# Side-chain changes in a minibinder against a streptococcal UPF0246 protein

The target is the UPF0246 protein SAG0136_04115 from Streptococcus.

Target sequence: MLTILIPPAKEMLENIETIPSHNQFSSLTSDIIKAMSEKSIEELMTIYHFKKEAPAQKEFFRWSAINKATSTHHPAIELYNGLMYRSLKNGISQSAREYLKKTTYITTALYGIVPINYPIQAHRLDFLDNVAINKQALKKLWNQQYDAFVSQQGATPIISLLSNEFETVFSKQQRIKFVKIQFYEKDVKGNLKQHSTISKKGRGAFLKALAENNVEHLEQLPNLSFNNYHYSSSLSNSHTYVFIHHSR

Starting binder sequence: MKKKYYIKVKMKKKGDKYIGEYIIKDEKGKIVLKQPGVSSNINDLFDFLKLLLKFVEKLEKRQ

Co-folded model of the target and the binder:
């Protein structure tokens, strides 16, 4: 079995059907909600680096609704609607959805690490936002719980599809255990270009391929092909799996 | 010139919960704010509406 880590998205699809929530929040989540709901619209502009008041007004009322317990809840995989999530969900089978429920977790700044169907509320909070909670940066607040998640996986391999923002919440000793997935593009002249970060579209497509093929072991990764990406044995090793896309 | 704002609230009951949608529009119909809400206690939705009404008052006084 594999454990797979994916980031959240800022883009959210809020006009979907609500679900009940019976969340037992950690004390960290409660502290964050309290702190953010006390921010003025002007303070939120500073925290989020907004130049205009309107987007901060939107976020102010989202936090107000969470704090007043009137905010709607949705499954995380359905609410998040950034490019990675759209690529993942496009035409995905029911069996692949069951795979994701067993394997895939989302690293959030508000709730901690959650399974993909965890009931979440619309909000804006990422680890790069200019905010301190209890006089600590969000990465510091979550570090111990993030590292504990890795320890709880035991010998189960962890595939990280995280950007640097979310990956660096984990201590170096824990994230060195992550299995890395790298994508290269080969142009018509045969030159290899490396994506310095996994693109959101590529991460979504890769995760979809894992789910549709019911990949349970790292040894199955060399047999994957998806979106014109193919495994490269010569560039891969026991900790890094390289896929090359052939351009036209 | 004083600007006016309009608040549209839709509420329905679904099972044991009240579901609301709050929309604030300017005079030209542009959405200034859109926020959903849910609670088993309708007074929570009215309390949120009171917050929105205070916000609209502040917007209108800026003129």
């Amino acid at each position: 079995m594999l454990t797979i880590l994916i980031p959240p998205a800022k883009e959210m699809l809020e006009n979907i059907e609500t679900i009940p929530s019976h969340n037992q929040f950690s004390s960290l989540t409660s502290d964050i909600i309290k702190a953010m709901s006390e921010k003025s619209i002007e303070e939120l502009m500073t925290i989020y680096h907004f130049k205009k008041e309107a987007p901060a007004q939107k976020e102010f009322f989202r936090w107000s609704a969470i704090n007043k317990a009137t905010s709607t809840h949705h499954p995380a995989i359905e609410l998040y609607n950034g490019l990675m999530y759209r690529s993942l969900k496009n035409g995905i089978s029911q069996s692949a959805r069951e795979y994701l429920k067993k394997t895939t977790y989302i690293t959030t700044a508000l709730y901690g690490i959650v399974p993909i169907n965890y009931p979440i509320q619309a909000h804006r909070l990422d680890f790069l936002d200019n905010v301190a909670i209890n006089k600590q940066a969000l990465k510091k607040l979550w570090n111990q719980q993030y590292d504990a998640f890795v320890s709880q996986q035991g010998a189960t391999p962890i595939i990280s599809l995280l950007s640097n923002e979310f990956e660096t919440v984990f201590s170096k000793q824990q994230r060195i255990k992550f299995v890395k997935i790298q994508f290269y593009e080969k142009d018509v002249k045969g030159n290899l270009k490396q994506h310095s970060t996994i693109s959101k579209k590529g991460r979504g497509a890769f995760l979809k391929a894992l789910a549709e093929n019911n990949v349970e072991h790292l040894e199955q990764l060399p047999n994957l092909s998806f979106n014109n990406y193919h495994y490269s044995s010569s560039l891969s090793n026991s900790h890094t799996y390289v896929f090359i896309h052939h351009s036209r | 010139m004083k600007k006016k704002y309009y608040i549209k609230v839709k509420m329905k009951k679904k099972g044991d919960k009240y579901i609301g949608e709050y929309i604030i529009k300017d005079e030209k119909g542009k959405i200034v704010l859109k926020q959903p809400g849910v609670s088993s206690n309708i007074n929570d939705l009215f309390d949120f509406l009171k917050l929105l009404l205070k916000f609209v008052e502040k917007l209108e006084k800026r003129q």

All structures and binding changes here are computed from predicted interfaces, not measured.

## 1. Leu51 to Val

Leu51, on the binder's helix, rests against target Phe61. Should it become Val, recognition of the target is predicted to deteriorate, so the starting design remains the baseline. The variant has no reliable placement on the target. Valine is shorter and less suited to helices, and either property could loosen this contact.

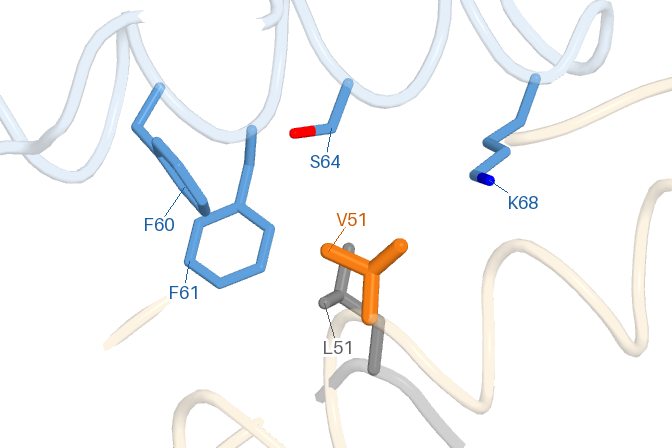
Leu51 (gray) to Val (orange), with target Phe60, Phe61, Ser64 and Lys68 in blue. Only one of the repeated predictions is pictured each time, with dashes for its possible hydrogen bonds; the text goes by what most predictions agree on, which may be fewer bonds.

## 2. Leu52 to Pro

The next helix residue, Leu52, also touches target Phe61. The Pro variant is predicted to lower affinity sharply and is dropped. No dependable complex emerges. Leucine's fit is probably lost, and proline, lacking a backbone NH, may also disrupt the helix.

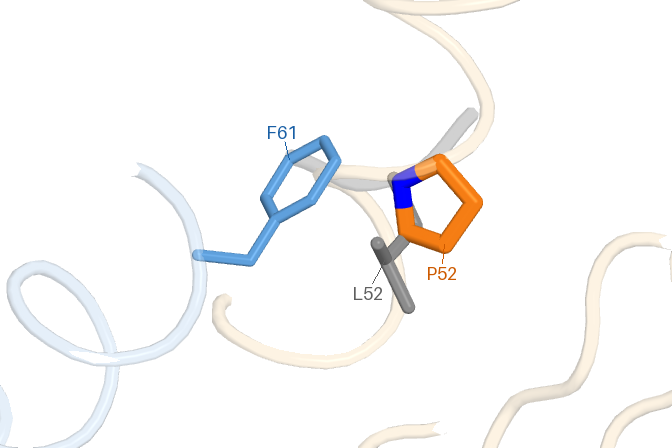
Leu52 to Pro, beside target Phe61.

## 3. Asn43 to Asp

Asn43, early in the binder's helix, has no lasting target contact. Following the change to Asp, the complex shows improved predicted binding and becomes the baseline. Asp43 also finds no steady partner, but binder Phe48 gains contact with target Lys68. A negative charge near a helix's N-terminus often stabilizes it, which may help indirectly.

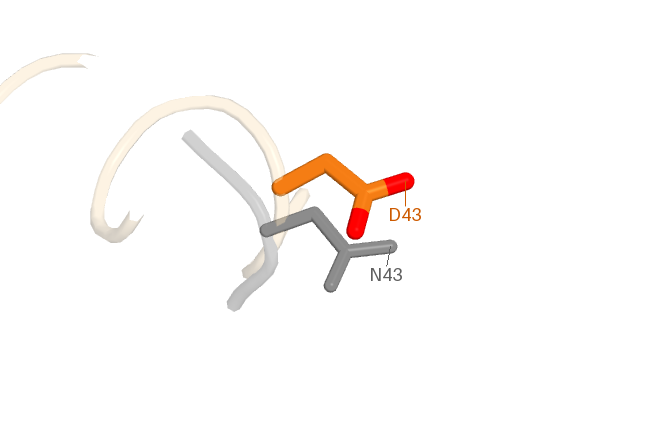
Asn43 to Asp, with no target residue close enough to draw.

## 4. Gln35 to Val

Gln35, on the binder's third strand, lies against target Ala65. Swap in Val and the design ends up a far weaker binder in the prediction, so Gln stays. The variant's position is uncertain. Valine suits strands, but may lack the reach or polarity needed here.

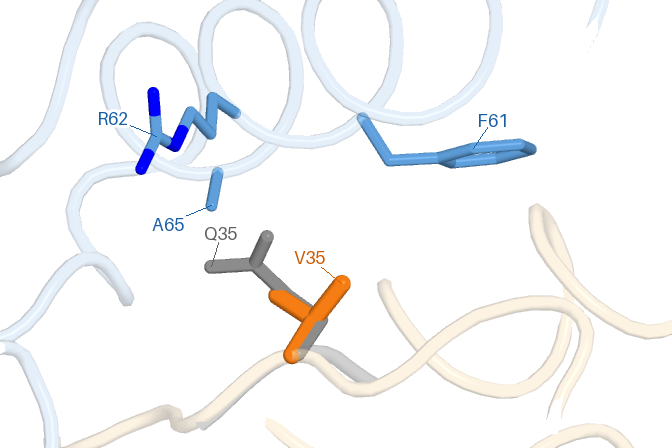
Gln35 to Val, with target Phe61, Arg62 and Ala65.

## 5. Leu52 to Trp

This step returns to binder Leu52 and its contact with target Phe61. The Trp variant's modelled interaction loses much strength against the baseline, which stands. No convincing bound arrangement appears. The indole may be too bulky; together with proline, this suggests that the site depends on leucine's shape.

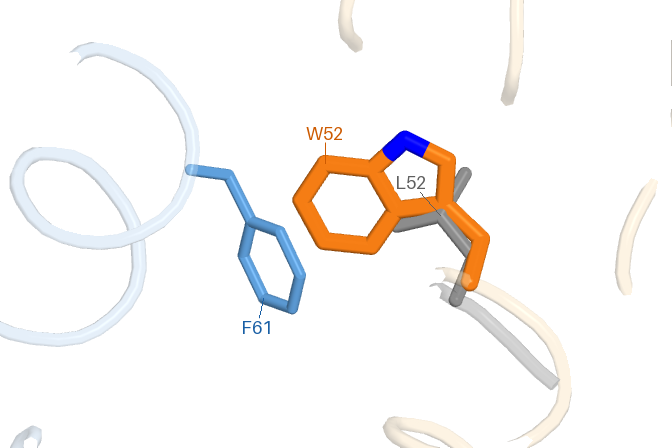
Leu52 to Trp, overlaid on the earlier design's pose beside target Phe61.

## 6. Asp47 to Phe

Asp47, on the binder's helix, only grazes target Lys68. Should it become Phe, recognition is expected to deteriorate greatly, so Asp is kept. The variant cannot be placed with confidence. Losing a negative charge near the lysine may matter, as may adding a large hydrophobic ring at the interface's edge.

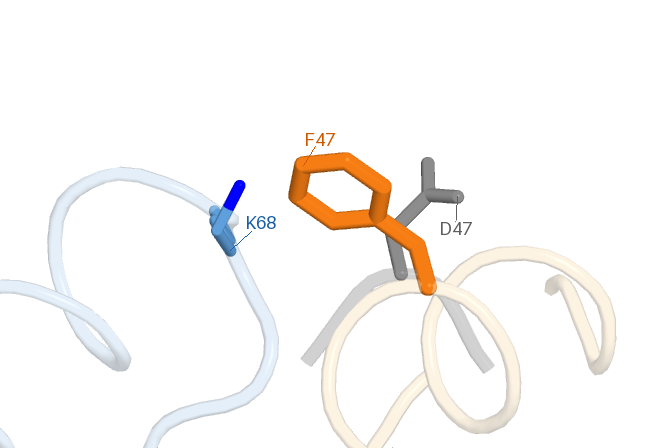
Asp47 to Phe, overlaid on the earlier design's pose near target Lys68.

## 7. Leu33 to Arg

Binder Leu33 meets target Phe61 from the third strand. The Arg variant is computed to be strongly affinity-lowering and is set aside. Its binding mode is unresolved. A likely cost is putting a charge into the hydrophobic cluster around that ring.

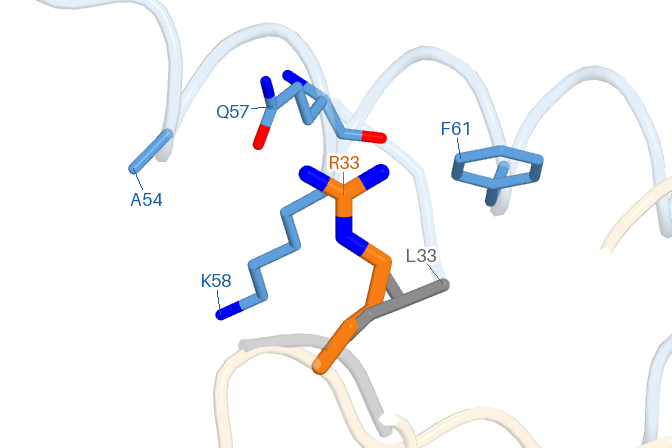
Leu33 to Arg, overlaid on the earlier design's pose with target Ala54, Gln57, Lys58 and Phe61.

## 8. Asp44 to Lys

Asp44, on the binder's helix, brushes target Lys68 and Thr70. Following the change to Lys, predicted binding is severely impaired, and the baseline holds. The binder sits differently, and its Lys44 has no consistent target contact. Repulsion from target Lys68 is a plausible cause.

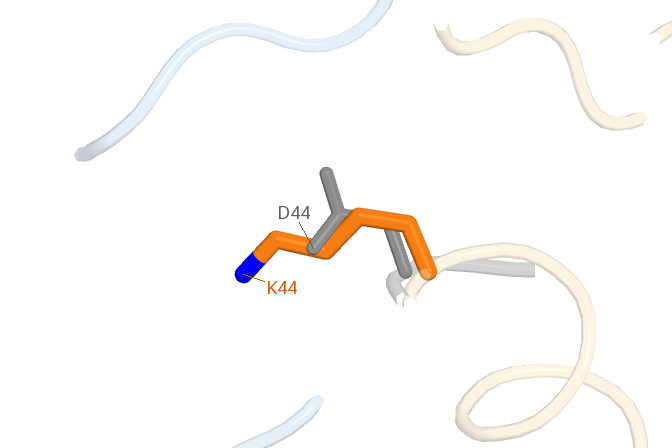
Asp44 to Lys, with the old binder overlaid on the new pose and no target residue close enough to draw.

## 9. Gly20 to Ala

Gly20, in the binder's second strand, has no regular partner on the target. Swap in Ala and the design becomes a stronger predicted binder and the new baseline. Ala20 likewise makes no steady contact, and binder Phe48 loses its contact with target Lys68. The contacts do not explain the gain, though alanine may stiffen the strand.

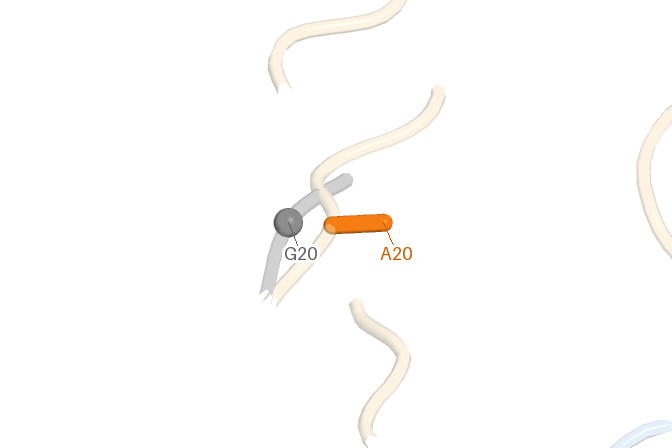
Gly20 to Ala, with no target residue within drawing range.

## 10. Arg62 to Met

The binder's Arg62, at the helix's far end, forms a salt bridge with target Glu53. The Met variant's computed interaction loses considerable strength against the baseline, so Arg remains. Met62 holds no lasting target contact, and the missing charge pair probably explains the drop.

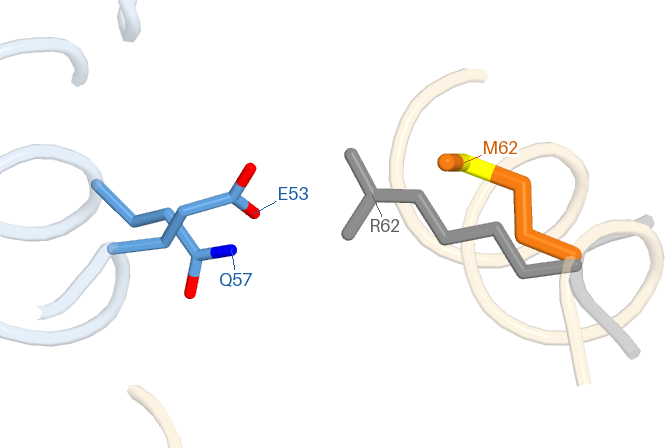
Binder Arg62 to Met, with target Glu53 and Gln57.

## 11. Pro36 to Ser

Pro36, in the binder's third strand, sits against target Thr72. Should Ser replace it, recognition is predicted to deteriorate steeply, and the change is discarded. No trustworthy placement results. Serine may give up both the ring's nonpolar surface and its restraint on the backbone.

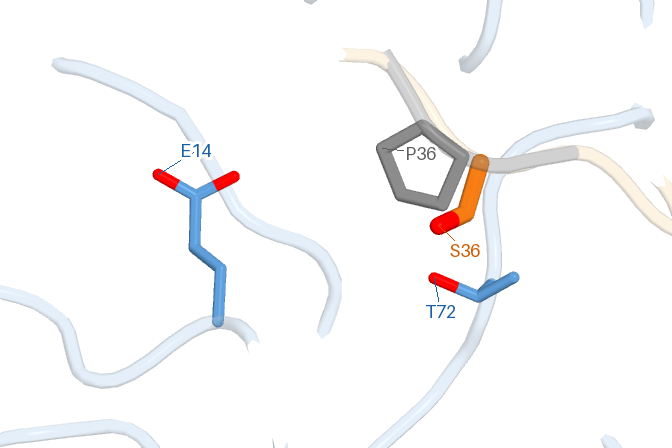
Pro36 to Ser, with target Glu14 and Thr72.

## 12. Phe48 to Trp

From the binder's helix, Phe48 lies across target Phe61, Ser64 and Ala65. The Trp variant is modelled as greatly affinity-lowering and is not kept. Its bound geometry is uncertain. The space against the target helix may fit a phenyl ring and little more.

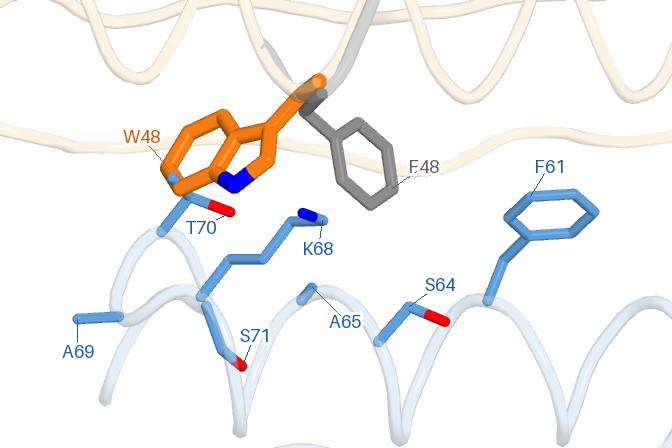
Phe48 to Trp, overlaid on the earlier design's pose, with target residues including Phe61, Ser64, Ala65 and Lys68.

## 13. Val38 to Ile

Val38, on the binder's third strand, touches target Thr72 and forms a backbone-to-backbone hydrogen bond with target Thr70. Following the change to Ile, predicted binding is essentially unchanged, and the baseline keeps Val. Ile38 preserves both contacts, so its extra carbon appears to add little.

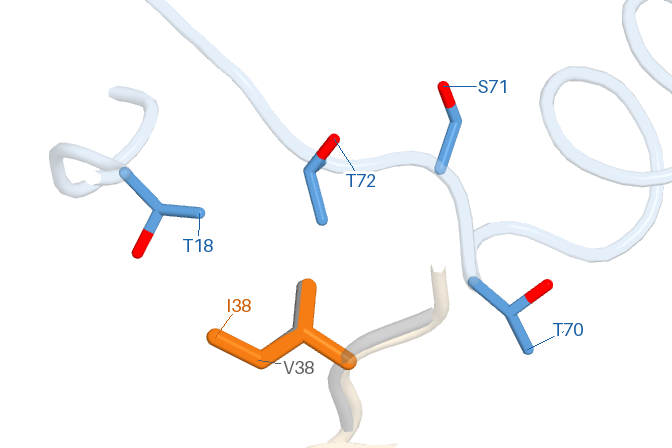
Val38 to Ile, with target Thr18, Thr70, Ser71 and Thr72.

## 14. Phe48 to Tyr

Binder Phe48 contacts target Phe61, Ser64 and Ala65. Swap in Tyr and the design is expected to bind far more weakly, so Phe stays.

Tyr48 touches target Ser64, Ala65 and Lys68 and hydrogen-bonds to the backbone of target Phe61. Binder Gln35 also gains contact with Phe61 and a hydrogen bond to its backbone. New hydrogen bonds need not repay the cost of burying polar groups, and as with Trp, the larger side chain may upset a close fit.

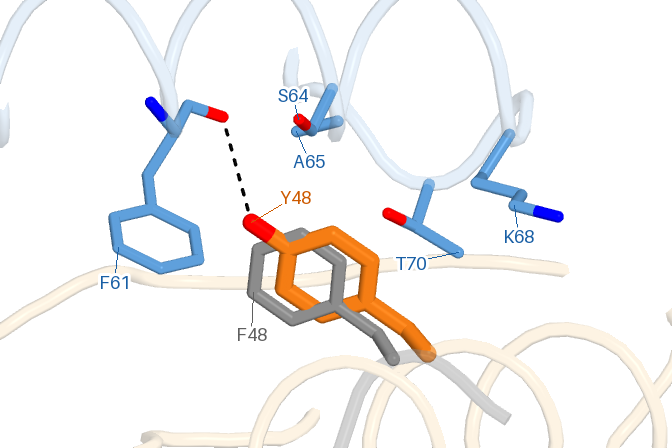
Phe48 to Tyr, with target Phe61, Ser64, Ala65, Lys68 and Thr70.

## 15. Val38 to Ala

Binder Val38 pairs its backbone with target Thr70 and leans on target Thr72. The Ala variant's predicted interaction gains strength over the baseline, and the change is carried forward. Ala38 keeps the hydrogen bond but loses the Thr72 contact. Since Ile makes little difference, bulk seems dispensable here, and removing the branch that Val and Ile share may ease the backbone pairing.

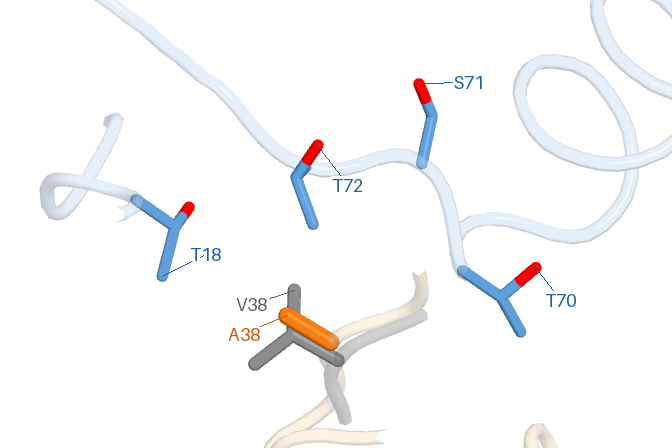
Val38 to Ala, with target Thr18, Thr70, Ser71 and Thr72.

## 16. Met11 to Ile

Met11, in the binder's first strand, has no persistent target contact. Should it become Ile, recognition is predicted to continue about unaltered, and Met is retained. Ile11 makes no steady contact either, and the fold presumably accepts both hydrophobic residues.

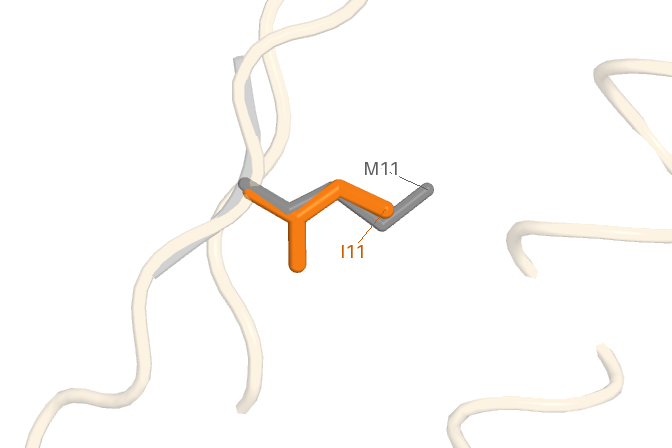
Met11 to Ile, with no target residue near enough to show.

## 17. Val32 to Ile

Val32, on the binder's third strand, does not consistently engage the target. The Ile variant is computed to be roughly affinity-preserving, leaving the baseline in place. Ile32 just reaches target Gln57, while binder Pro36 loses contact with target Thr72. These shifts may be minor or may offset each other.

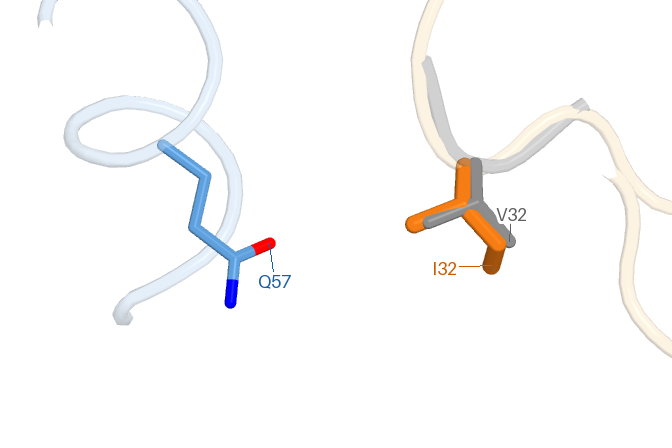
Val32 to Ile, beside target Gln57.

## The resulting design and what the target wants

The best design comes from step 15 and combines Asn43 to Asp, Gly20 to Ala and Val38 to Ala. Its predicted binding is far better than the starting design's, and its interface is modelled with confidence.

Final sequence: MKKKYYIKVKMKKKGDKYIAEYIIKDEKGKIVLKQPGASSNIDDLFDFLKLLLKFVEKLEKRQ

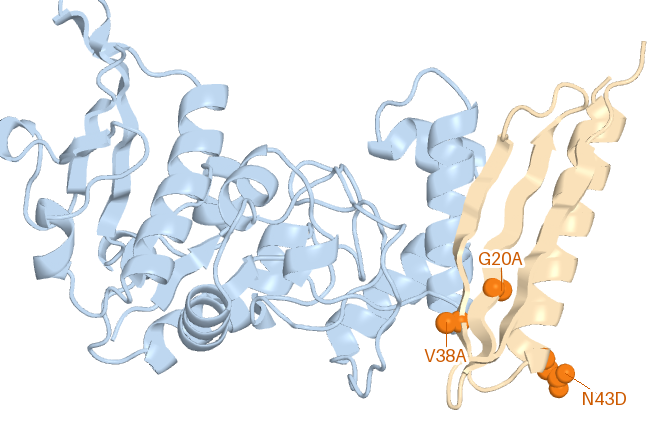
The final complex, with the target pale blue, the binder pale orange and the changed side chains as orange spheres.

The predictions favor a hydrophobic cluster around target Phe61, built from binder Leu33, Phe48, Leu51, Leu52 and Phe55. Leucine is preferred over the replacements tried at 33, 51 and 52, and a plain phenyl ring at 48. Phe55, which also touches target Gln57, is untested.

Along the target loop, binder Leu45 touches target Thr70, binder Pro36 meets target Thr72, and binder position 38 bonds to the Thr70 backbone, with small Ala favored over Val or Ile. Gln is favored over Val at binder position 35.

Complementary charges surround this core. Binder Arg62 pairs with target Glu53, and binder Asp44 and Asp47 are favored near target Lys68. The final model also pairs binder Lys14 with target Glu17, though no step tests this.

The predictions argue against enlarging the cluster's residues, adding charge or hydroxyl groups to it, placing proline mid-helix or removing the tested charges. The favored changes are modest ones that add no target contact of their own and may work by helping the binder hold its bound shape.